User: The target is a DUF6894 domain-containing protein from Devosia, possibly just one domain of it: MRRFYFDIALNNEIKEDTEGVDLLDDGAARREAVLTIASIAAEAIPQDGPLNIAISVLDEREVQVFRARVTFDFDDSKKTRQAARLQRHKVE

The starting nanobody, numbered sequentially rather than by an antibody scheme, is: QVQLVETGGGLVQPGGSLRLSCTASGFPIGLVNVTWYRQAPGKQRELVAVILSKSGNTNYTDSVRGRFTISRDNTKNMVYLQMNSLKPEDTAVYYCNVELFDSWGQGTQVTVSS

Predicted starting complex, target first:
């Protein structure tokens, strides 16, 4: 068993893990991190706007042993065209 | 949005000193590990110093140990690199980095020359 810390950023909001959790090894920590970021992404993706989620797995020496990132970005072509029309009216 | 800006570089004579600053915007710098890297012309980027968020511990590459000091001021949202006893081989562009965001500044030039 080894102690791991899971620091998470959702866009700019950081959740620092100061308690940690004991897991068998680096592989177990990696699997937990992948499941965790997938779960966070699944809950967050129905939201408006771009999404950037990062998870950093640190060992007891605060050395990063694994990092994962999920980015979700979409382009609403109707909103883009509407914004372009509004920009032209403002300039005039 | 997450931004890092390095300042404090310049031209200095051998044996001189400089203090570099890394200013963070959009997040509290005290919650993340911060690393200084440097890249000399024609060389690969190398780690210089790190300050760890949880313990506050610091570490240095061997070539700068005893000469450089990394520190943090959470009230100003800044990390510093105090560089003393500078040598020509310290000439490089210095970058600060936050691994959690994979975020880098644009770098600041340090030139140590007679």
């Amino acid at each position: 068993m080894r102690r791991f810390y899971f620091d998470i950023a959702l866009n700019n909001e950081i959740k620092e893990d100061t308690e940690g959790v004991d897991l068998l090894d680096d592989g177990a920590a990696r699997r937990e991190a992948v499941l965790t970021i997938a779960s966070i992404a699944a809950e967050a993706i129905p939201q408006d706007g771009p999404l950037n989620i990062a998870i950093s797995v640190l060992d007891e020496r605060e050395v990063q042993v694994f990092r994962a990132r999920v980015t979700f970005d979409f382009d609403d072509s109707k909103k883009t065209r509407q914004a372009a029309r509004l920009q032209r009216h403002k300039v005039e | 949005q997450v931004q890092l800006v390095e300042t404090g570089g310049g031209l200095v004579q051998p044996g001189g000193s400089l203090r570099l600053s890394c200013t963070a915007s959009g997040f509290p710098i005290g919650l993340v590990n911060v690393t200084w890297y440097r890249q000399a012309p024609g060389k690969q980027r190398e780690l210089v110093a790190v300050i760890l968020s949880k313990s506050g511990n610091t570490n240095y590459t061997d070539s700068v140990r005893g000469r450089f000091t990394i520190s943090r001021d959470n009230t100003k949202n800044m990390v510093y690199l105090q560089m003393n006893s500078l040598k020509p081989e310290d000439t490089a562009v210095y970058y600060c980095n936050v691994e959690l965001f994979d975020s880098w500044g644009q770098g600041t030039q340090v030139t140590v020359s007679s």

How does it sit?

Model: The structures and binding effects here are all computed predictions, not experimental findings. The binder's Phe27 and Leu31 in CDR1 rest on target Ile14, while its Leu100 and Phe101 in CDR3 cover target Ala9 and Ile14. Binder Asp102 lies against target Arg67 and forms a salt bridge with Arg69. CDR2 faces an acidic patch made of the target's Asp7, Glu16 and Glu62.

User: Would changing aspartate 102 to asparagine be expected to raise or lower predicted binding?

Model: Lower it sharply, most likely. Asparagine keeps the shape but lacks the charge that pairs with target Arg69. No reliable pose emerges, so the cause is uncertain. The starting design remains the parent, the one each change builds on.

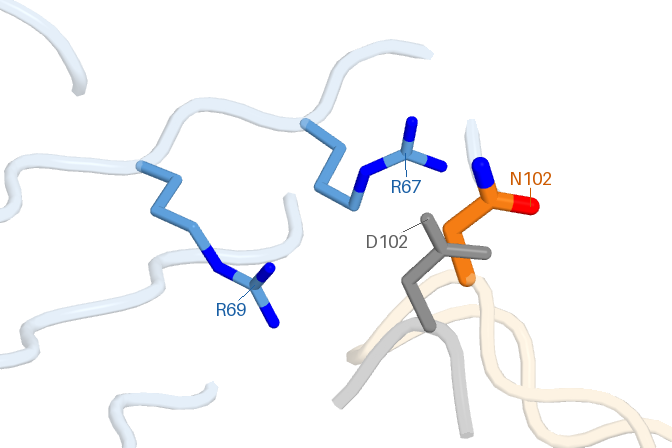
Aspartate 102 to asparagine near target Arg67 and Arg69, with the old side chain gray, the new one orange and target residues blue. Each close-up shows one of several predicted models, with close polar atoms joined by dashes; the text goes by what most predictions agree on, which may be fewer bonds.

User: Explain what aspartate 102 to tyrosine does to binding.

Model: It leaves predicted binding about unchanged, so the parent stays. The salt bridge goes, but tyrosine lies along target Arg67, Ala68 and Arg69 and hydrogen bonds to the backbone there. These contacts may compensate, suggesting that a negative charge is not essential.

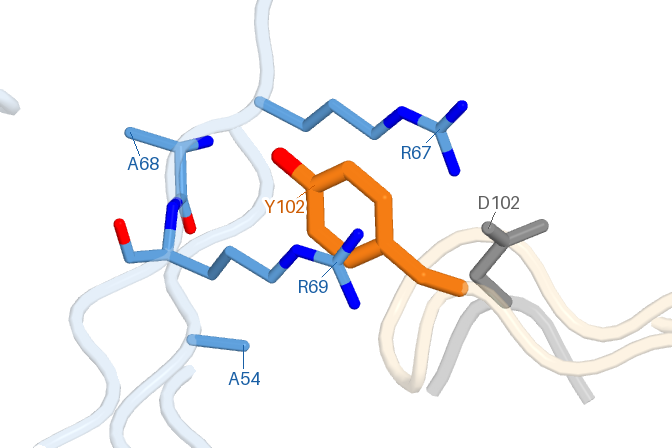
Aspartate 102 to tyrosine, with target Arg67, Ala68 and Arg69.

User: Is glutamate 99 to proline predicted to make the binder stickier?

Model: Yes, stickier in the prediction, and this design becomes the parent. Glutamate in CDR3 only grazes target Gln64 and Arg67. Proline rests on Gln64, and its backbone hydrogen bonds to both. Binder Leu100 also gains a backbone hydrogen bond to Arg67, and binder Val2 and Phe101 reach target Asn12. The loop may now sit better along the target's strand.

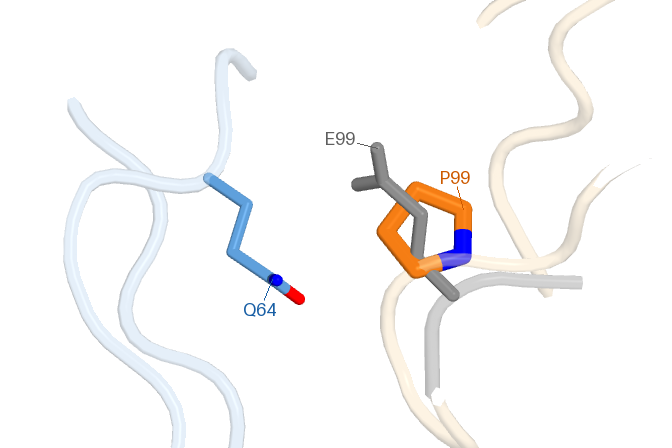
Glutamate 99 to proline, beside target Gln64.

User: Does modelled binding get worse or better with lysine 54 to arginine?

Model: Much worse, most likely, so lysine stays. In CDR2, it forms salt bridges with target Asp7 and Glu16 and hydrogen bonds to the backbone of Asp17. Arginine keeps the charge, yet the complex cannot be modelled with confidence. Its broader tip may not fit as this parent sits.

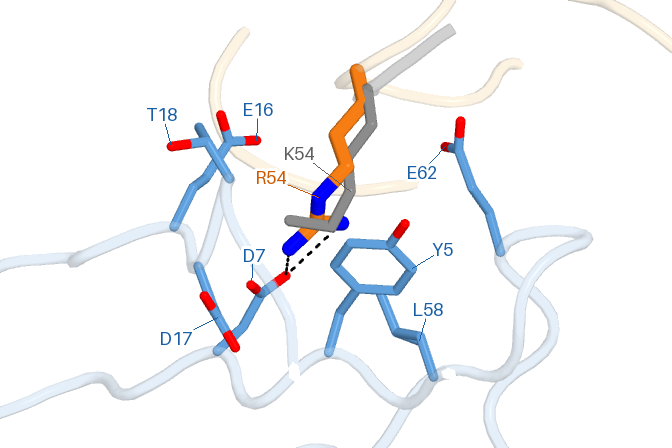
Lysine 54 to arginine, among target Tyr5, Asp7, Glu16 and Glu62.

User: Would leucine 31 to lysine raise or lower predicted binding?

Model: Lower it, most likely, and the change is dropped. Lysine still touches target Ile14 and reaches Glu16, but forms no salt bridge, while binder Lys54 loses its packing against Glu16. A charged side chain is probably a poorer partner for the nonpolar Ile14.

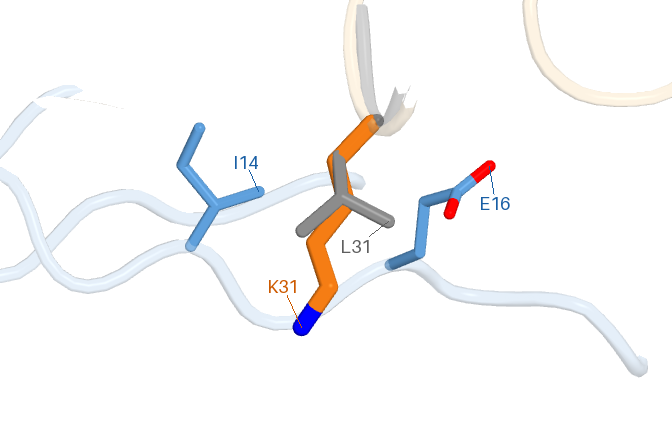
Leucine 31 to lysine, with target Ile14 and Glu16.

User: What does phenylalanine 101 to tyrosine do to binding?

Model: Predicted binding stays about level, and the parent stands. Either ring covers target Ala9 and Ile14. Tyrosine adds a hydrogen bond to the backbone of target Asn11, but both it and binder Val2 lose touch with target Asn12, perhaps an even trade.

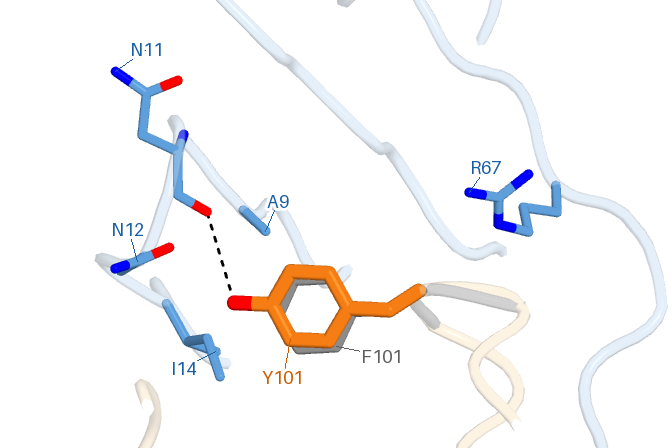
Phenylalanine 101 to tyrosine, near target Ala9, Asn11, Asn12 and Ile14.

User: Is leucine 52 to glycine expected to make it stickier?

Model: Yes, it is predicted to be stickier, making this the new parent. Leucine in CDR2 leans on target Glu62, which glycine hardly reaches. However, binder Ser53 gains a backbone hydrogen bond to Glu62, binder Lys54 trades packing on target Glu16 and Leu58 for Asp17, and binder Leu100 meets target Asp7. Removing bulk may let the loop settle more favorably.

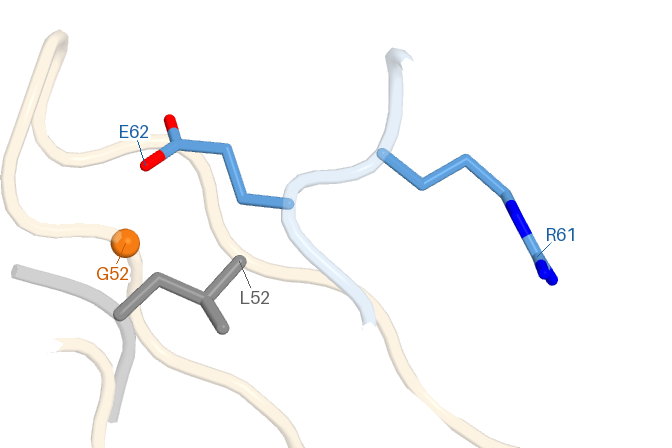
Leucine 52 to glycine, beside target Arg61 and Glu62.

User: Is computed binding worse or better with proline 99 to tyrosine?

Model: Most likely neither, so proline stays. Tyrosine keeps the contact with target Gln64 and spreads onto Ser56, Phe66 and Arg67, with added hydrogen bonds. But binder Leu100 loses target Ile8 and its backbone bond to Arg67, which may cancel the gain. Proline's rigidity is apparently not the only way to suit this position.

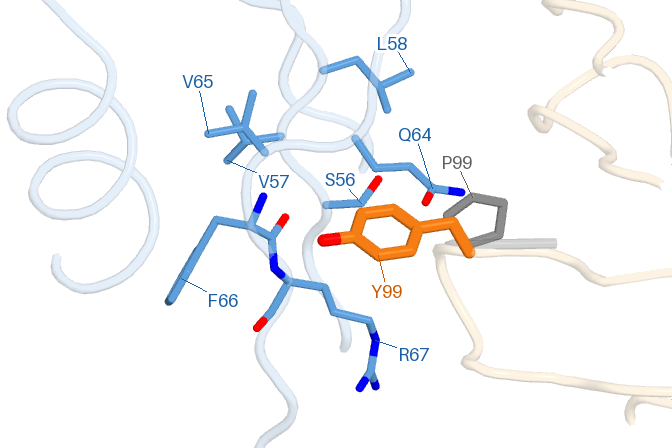
Proline 99 to tyrosine, with target Ser56, Gln64, Phe66 and Arg67.

User: Would aspartate 102 to phenylalanine raise or lower modelled binding?

Model: Lower it, most likely, so aspartate is kept. In this parent, aspartate simply rests on target Arg67, without the salt bridge. Phenylalanine also reaches target Ala54, Ala68 and Arg69, but makes none of the hydrogen bonds tyrosine makes here, and binder Leu100 loses its backbone bond to Arg67. Extra contact alone seems insufficient.

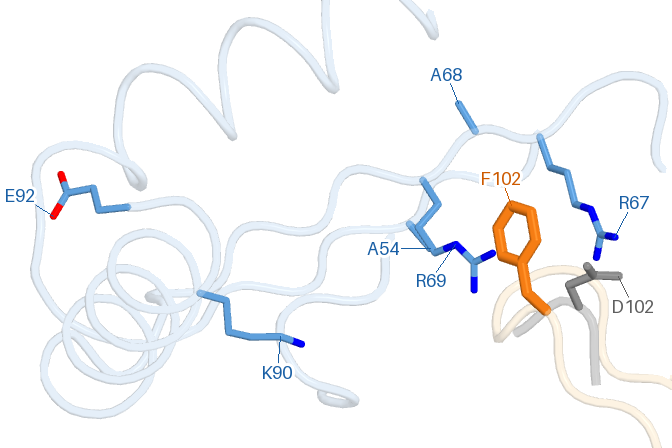
Aspartate 102 to phenylalanine, near target Ala54, Arg67, Ala68 and Arg69.

User: Explain the effect of leucine 31 to phenylalanine.

Model: It leaves modelled binding much the same, and leucine is retained. The ring sits on target Ile14 as leucine does, and binder Pro28 joins it there. Considering the lysine result too, nonpolar character seems to matter more here than exact shape.

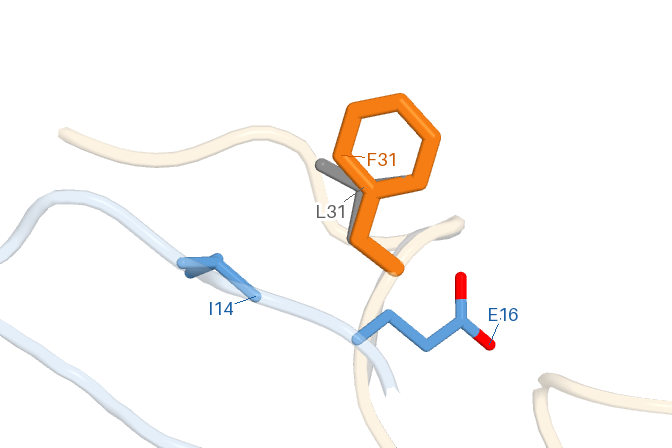
Leucine 31 to phenylalanine, with target Ile14 and Glu16.

User: Is leucine 100 to alanine expected to make the binder stickier?

Model: No, far less sticky by prediction, so the parent holds. Leucine nestles among target Asp7, Ile8, Ala9, Ile14 and Ser56, with its backbone bonded to Arg67. Alanine yields no dependable pose, plausibly because a methyl group cannot fill that space.

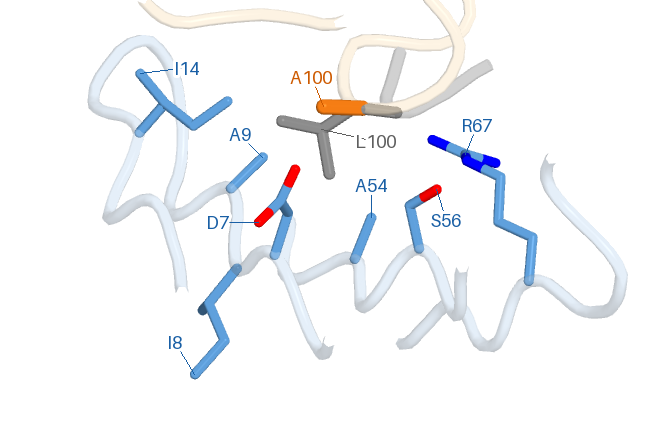
Leucine 100 to alanine, among target Asp7, Ile8, Ala9, Ile14 and Ser56.

User: Does predicted binding get worse or better with leucine 100 to threonine?

Model: Much worse, most likely, and it is set aside. Threonine only brushes the target surface that leucine fills, losing Ile14 and the backbone bond to Arg67. It is probably both too short and too polar.

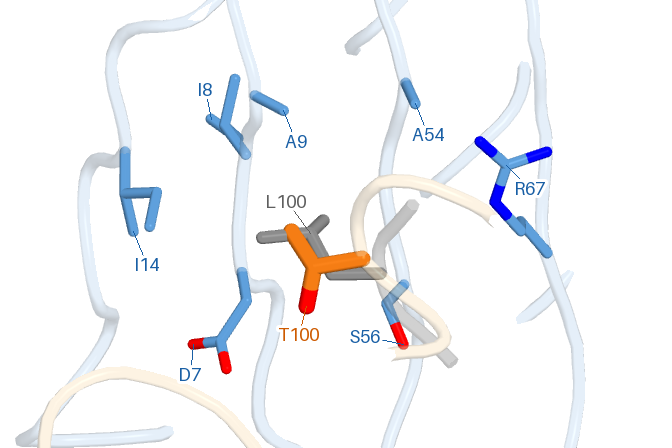
Leucine 100 to threonine, with target Asp7, Ile8, Ala9 and Arg67.

User: Would leucine 100 to valine raise or lower computed binding?

Model: Lower it, most likely, though less than threonine does, and leucine stays. Valine preserves most of the packing and the backbone bond, but falls short of target Ile14. Since valine and threonine are similar in shape, being nonpolar appears to help, while leucine's length adds more.

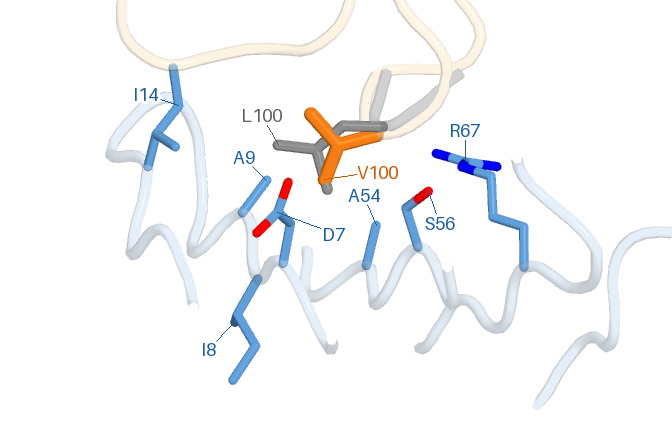
Leucine 100 to valine, near target Ile8, Ala9, Ile14 and Ser56.

User: What does lysine 54 to arginine do in the present parent?

Model: It enhances predicted binding and is carried forward. Arginine keeps the salt bridge to target Asp7 and swaps the one with Glu16 for one with Glu62. Binder Asn33 and Val50 also gain contacts with Glu62, although binder Ser53 loses its backbone bond there. This parent differs from the one that rejects arginine only by Gly52, so glycine may supply the room or flexibility arginine needs.

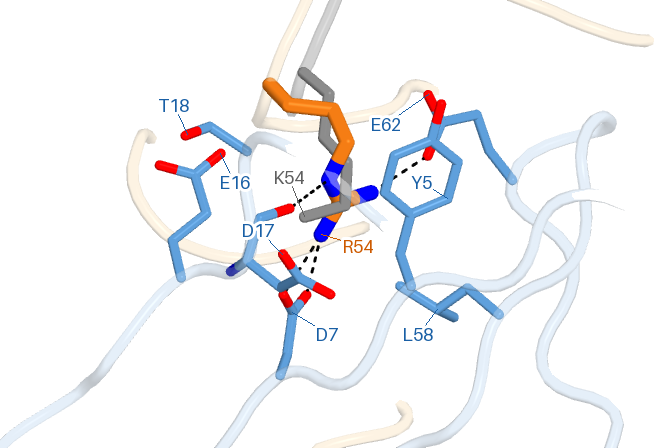
Lysine 54 to arginine, with target Asp7, Glu16, Asp17 and Glu62.

User: Is leucine 100 to tryptophan predicted to make it stickier?

Model: No, it is expected to be far less sticky, and the parent is unchanged. Leucine now also contacts target Ala54 and Ile55, whereas tryptophan gives no trustworthy pose. Its double ring is probably too large for the space.

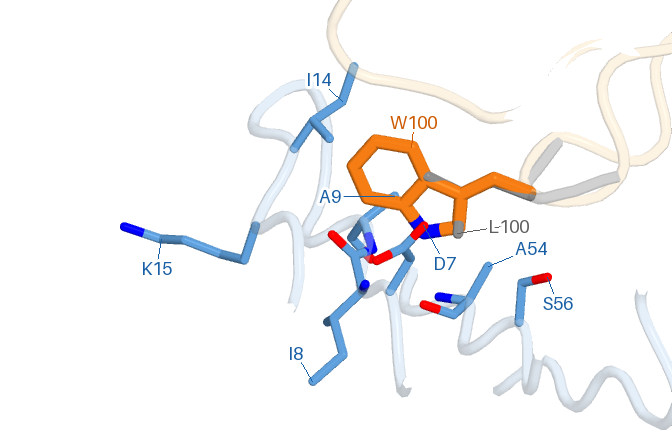
Leucine 100 to tryptophan, overlaid on the parent's pose near target Ile8, Ala9, Ile14 and Ser56.

User: Is modelled binding worse or better with serine 53 to threonine?

Model: Better, most likely, and the change is kept. This CDR2 residue retains its hydrogen bond to target Glu16 and now packs against it too, presumably through the added methyl group. That seems to outweigh binder Arg54 losing its backbone bond to Glu16.

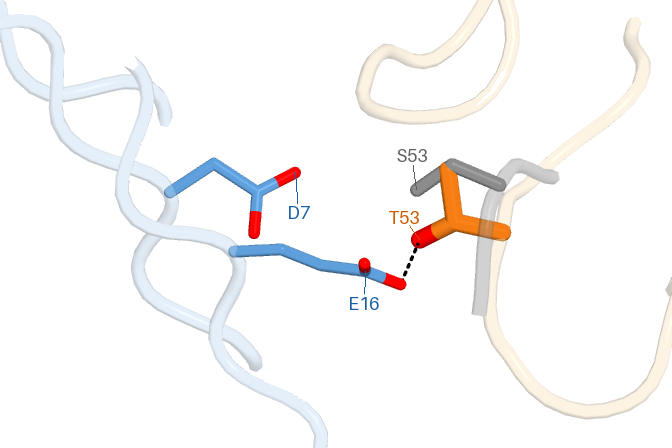
Serine 53 to threonine, beside target Asp7 and Glu16.

User: Which design is best overall?

Model: The one combining Gly52, Thr53, Arg54 and Pro99, which has a confidently modelled interface and is predicted to bind far better than the starting design: QVQLVETGGGLVQPGGSLRLSCTASGFPIGLVNVTWYRQAPGKQRELVAVIGTRSGNTNYTDSVRGRFTISRDNTKNMVYLQMNSLKPEDTAVYYCNVPLFDSWGQGTQVTVSS

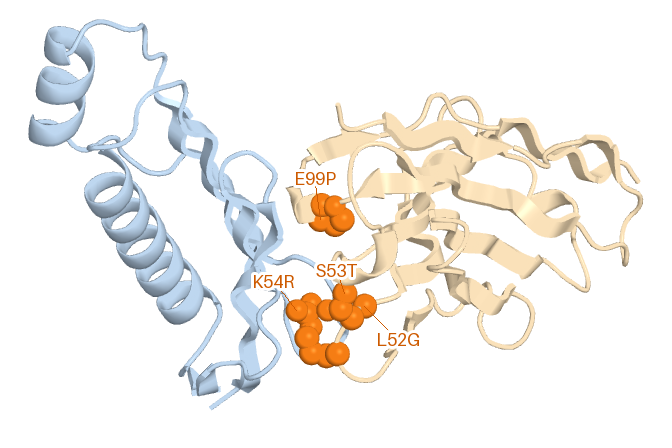
The whole complex, with the target pale blue, the binder pale orange and side chains that differ from the start as orange spheres.

User: What does this target want from a binder?

Model: The predictions favor a nonpolar anchor alongside a well-fitted positive charge. Binder Leu100 is the anchor, and the smaller, polar and bulkier replacements all fare worse. Around it, target Ile14 suits leucine or phenylalanine at binder position 31, rather than lysine, and either phenylalanine or tyrosine at 101.

Against the target's acidic patch, the predictions favor binder Arg54 with Gly52, and Thr53 to bond and pack with target Glu16. Avoid Arg54 while Leu52 remains.

Near target Gln64 and Arg67, proline at binder position 99 does better than glutamate, and tyrosine matches proline. At 102, aspartate or tyrosine serves, while asparagine and phenylalanine are best avoided. Changes that cost binder Leu100 its backbone hydrogen bond to target Arg67 bring no predicted gain, even when they add contacts elsewhere.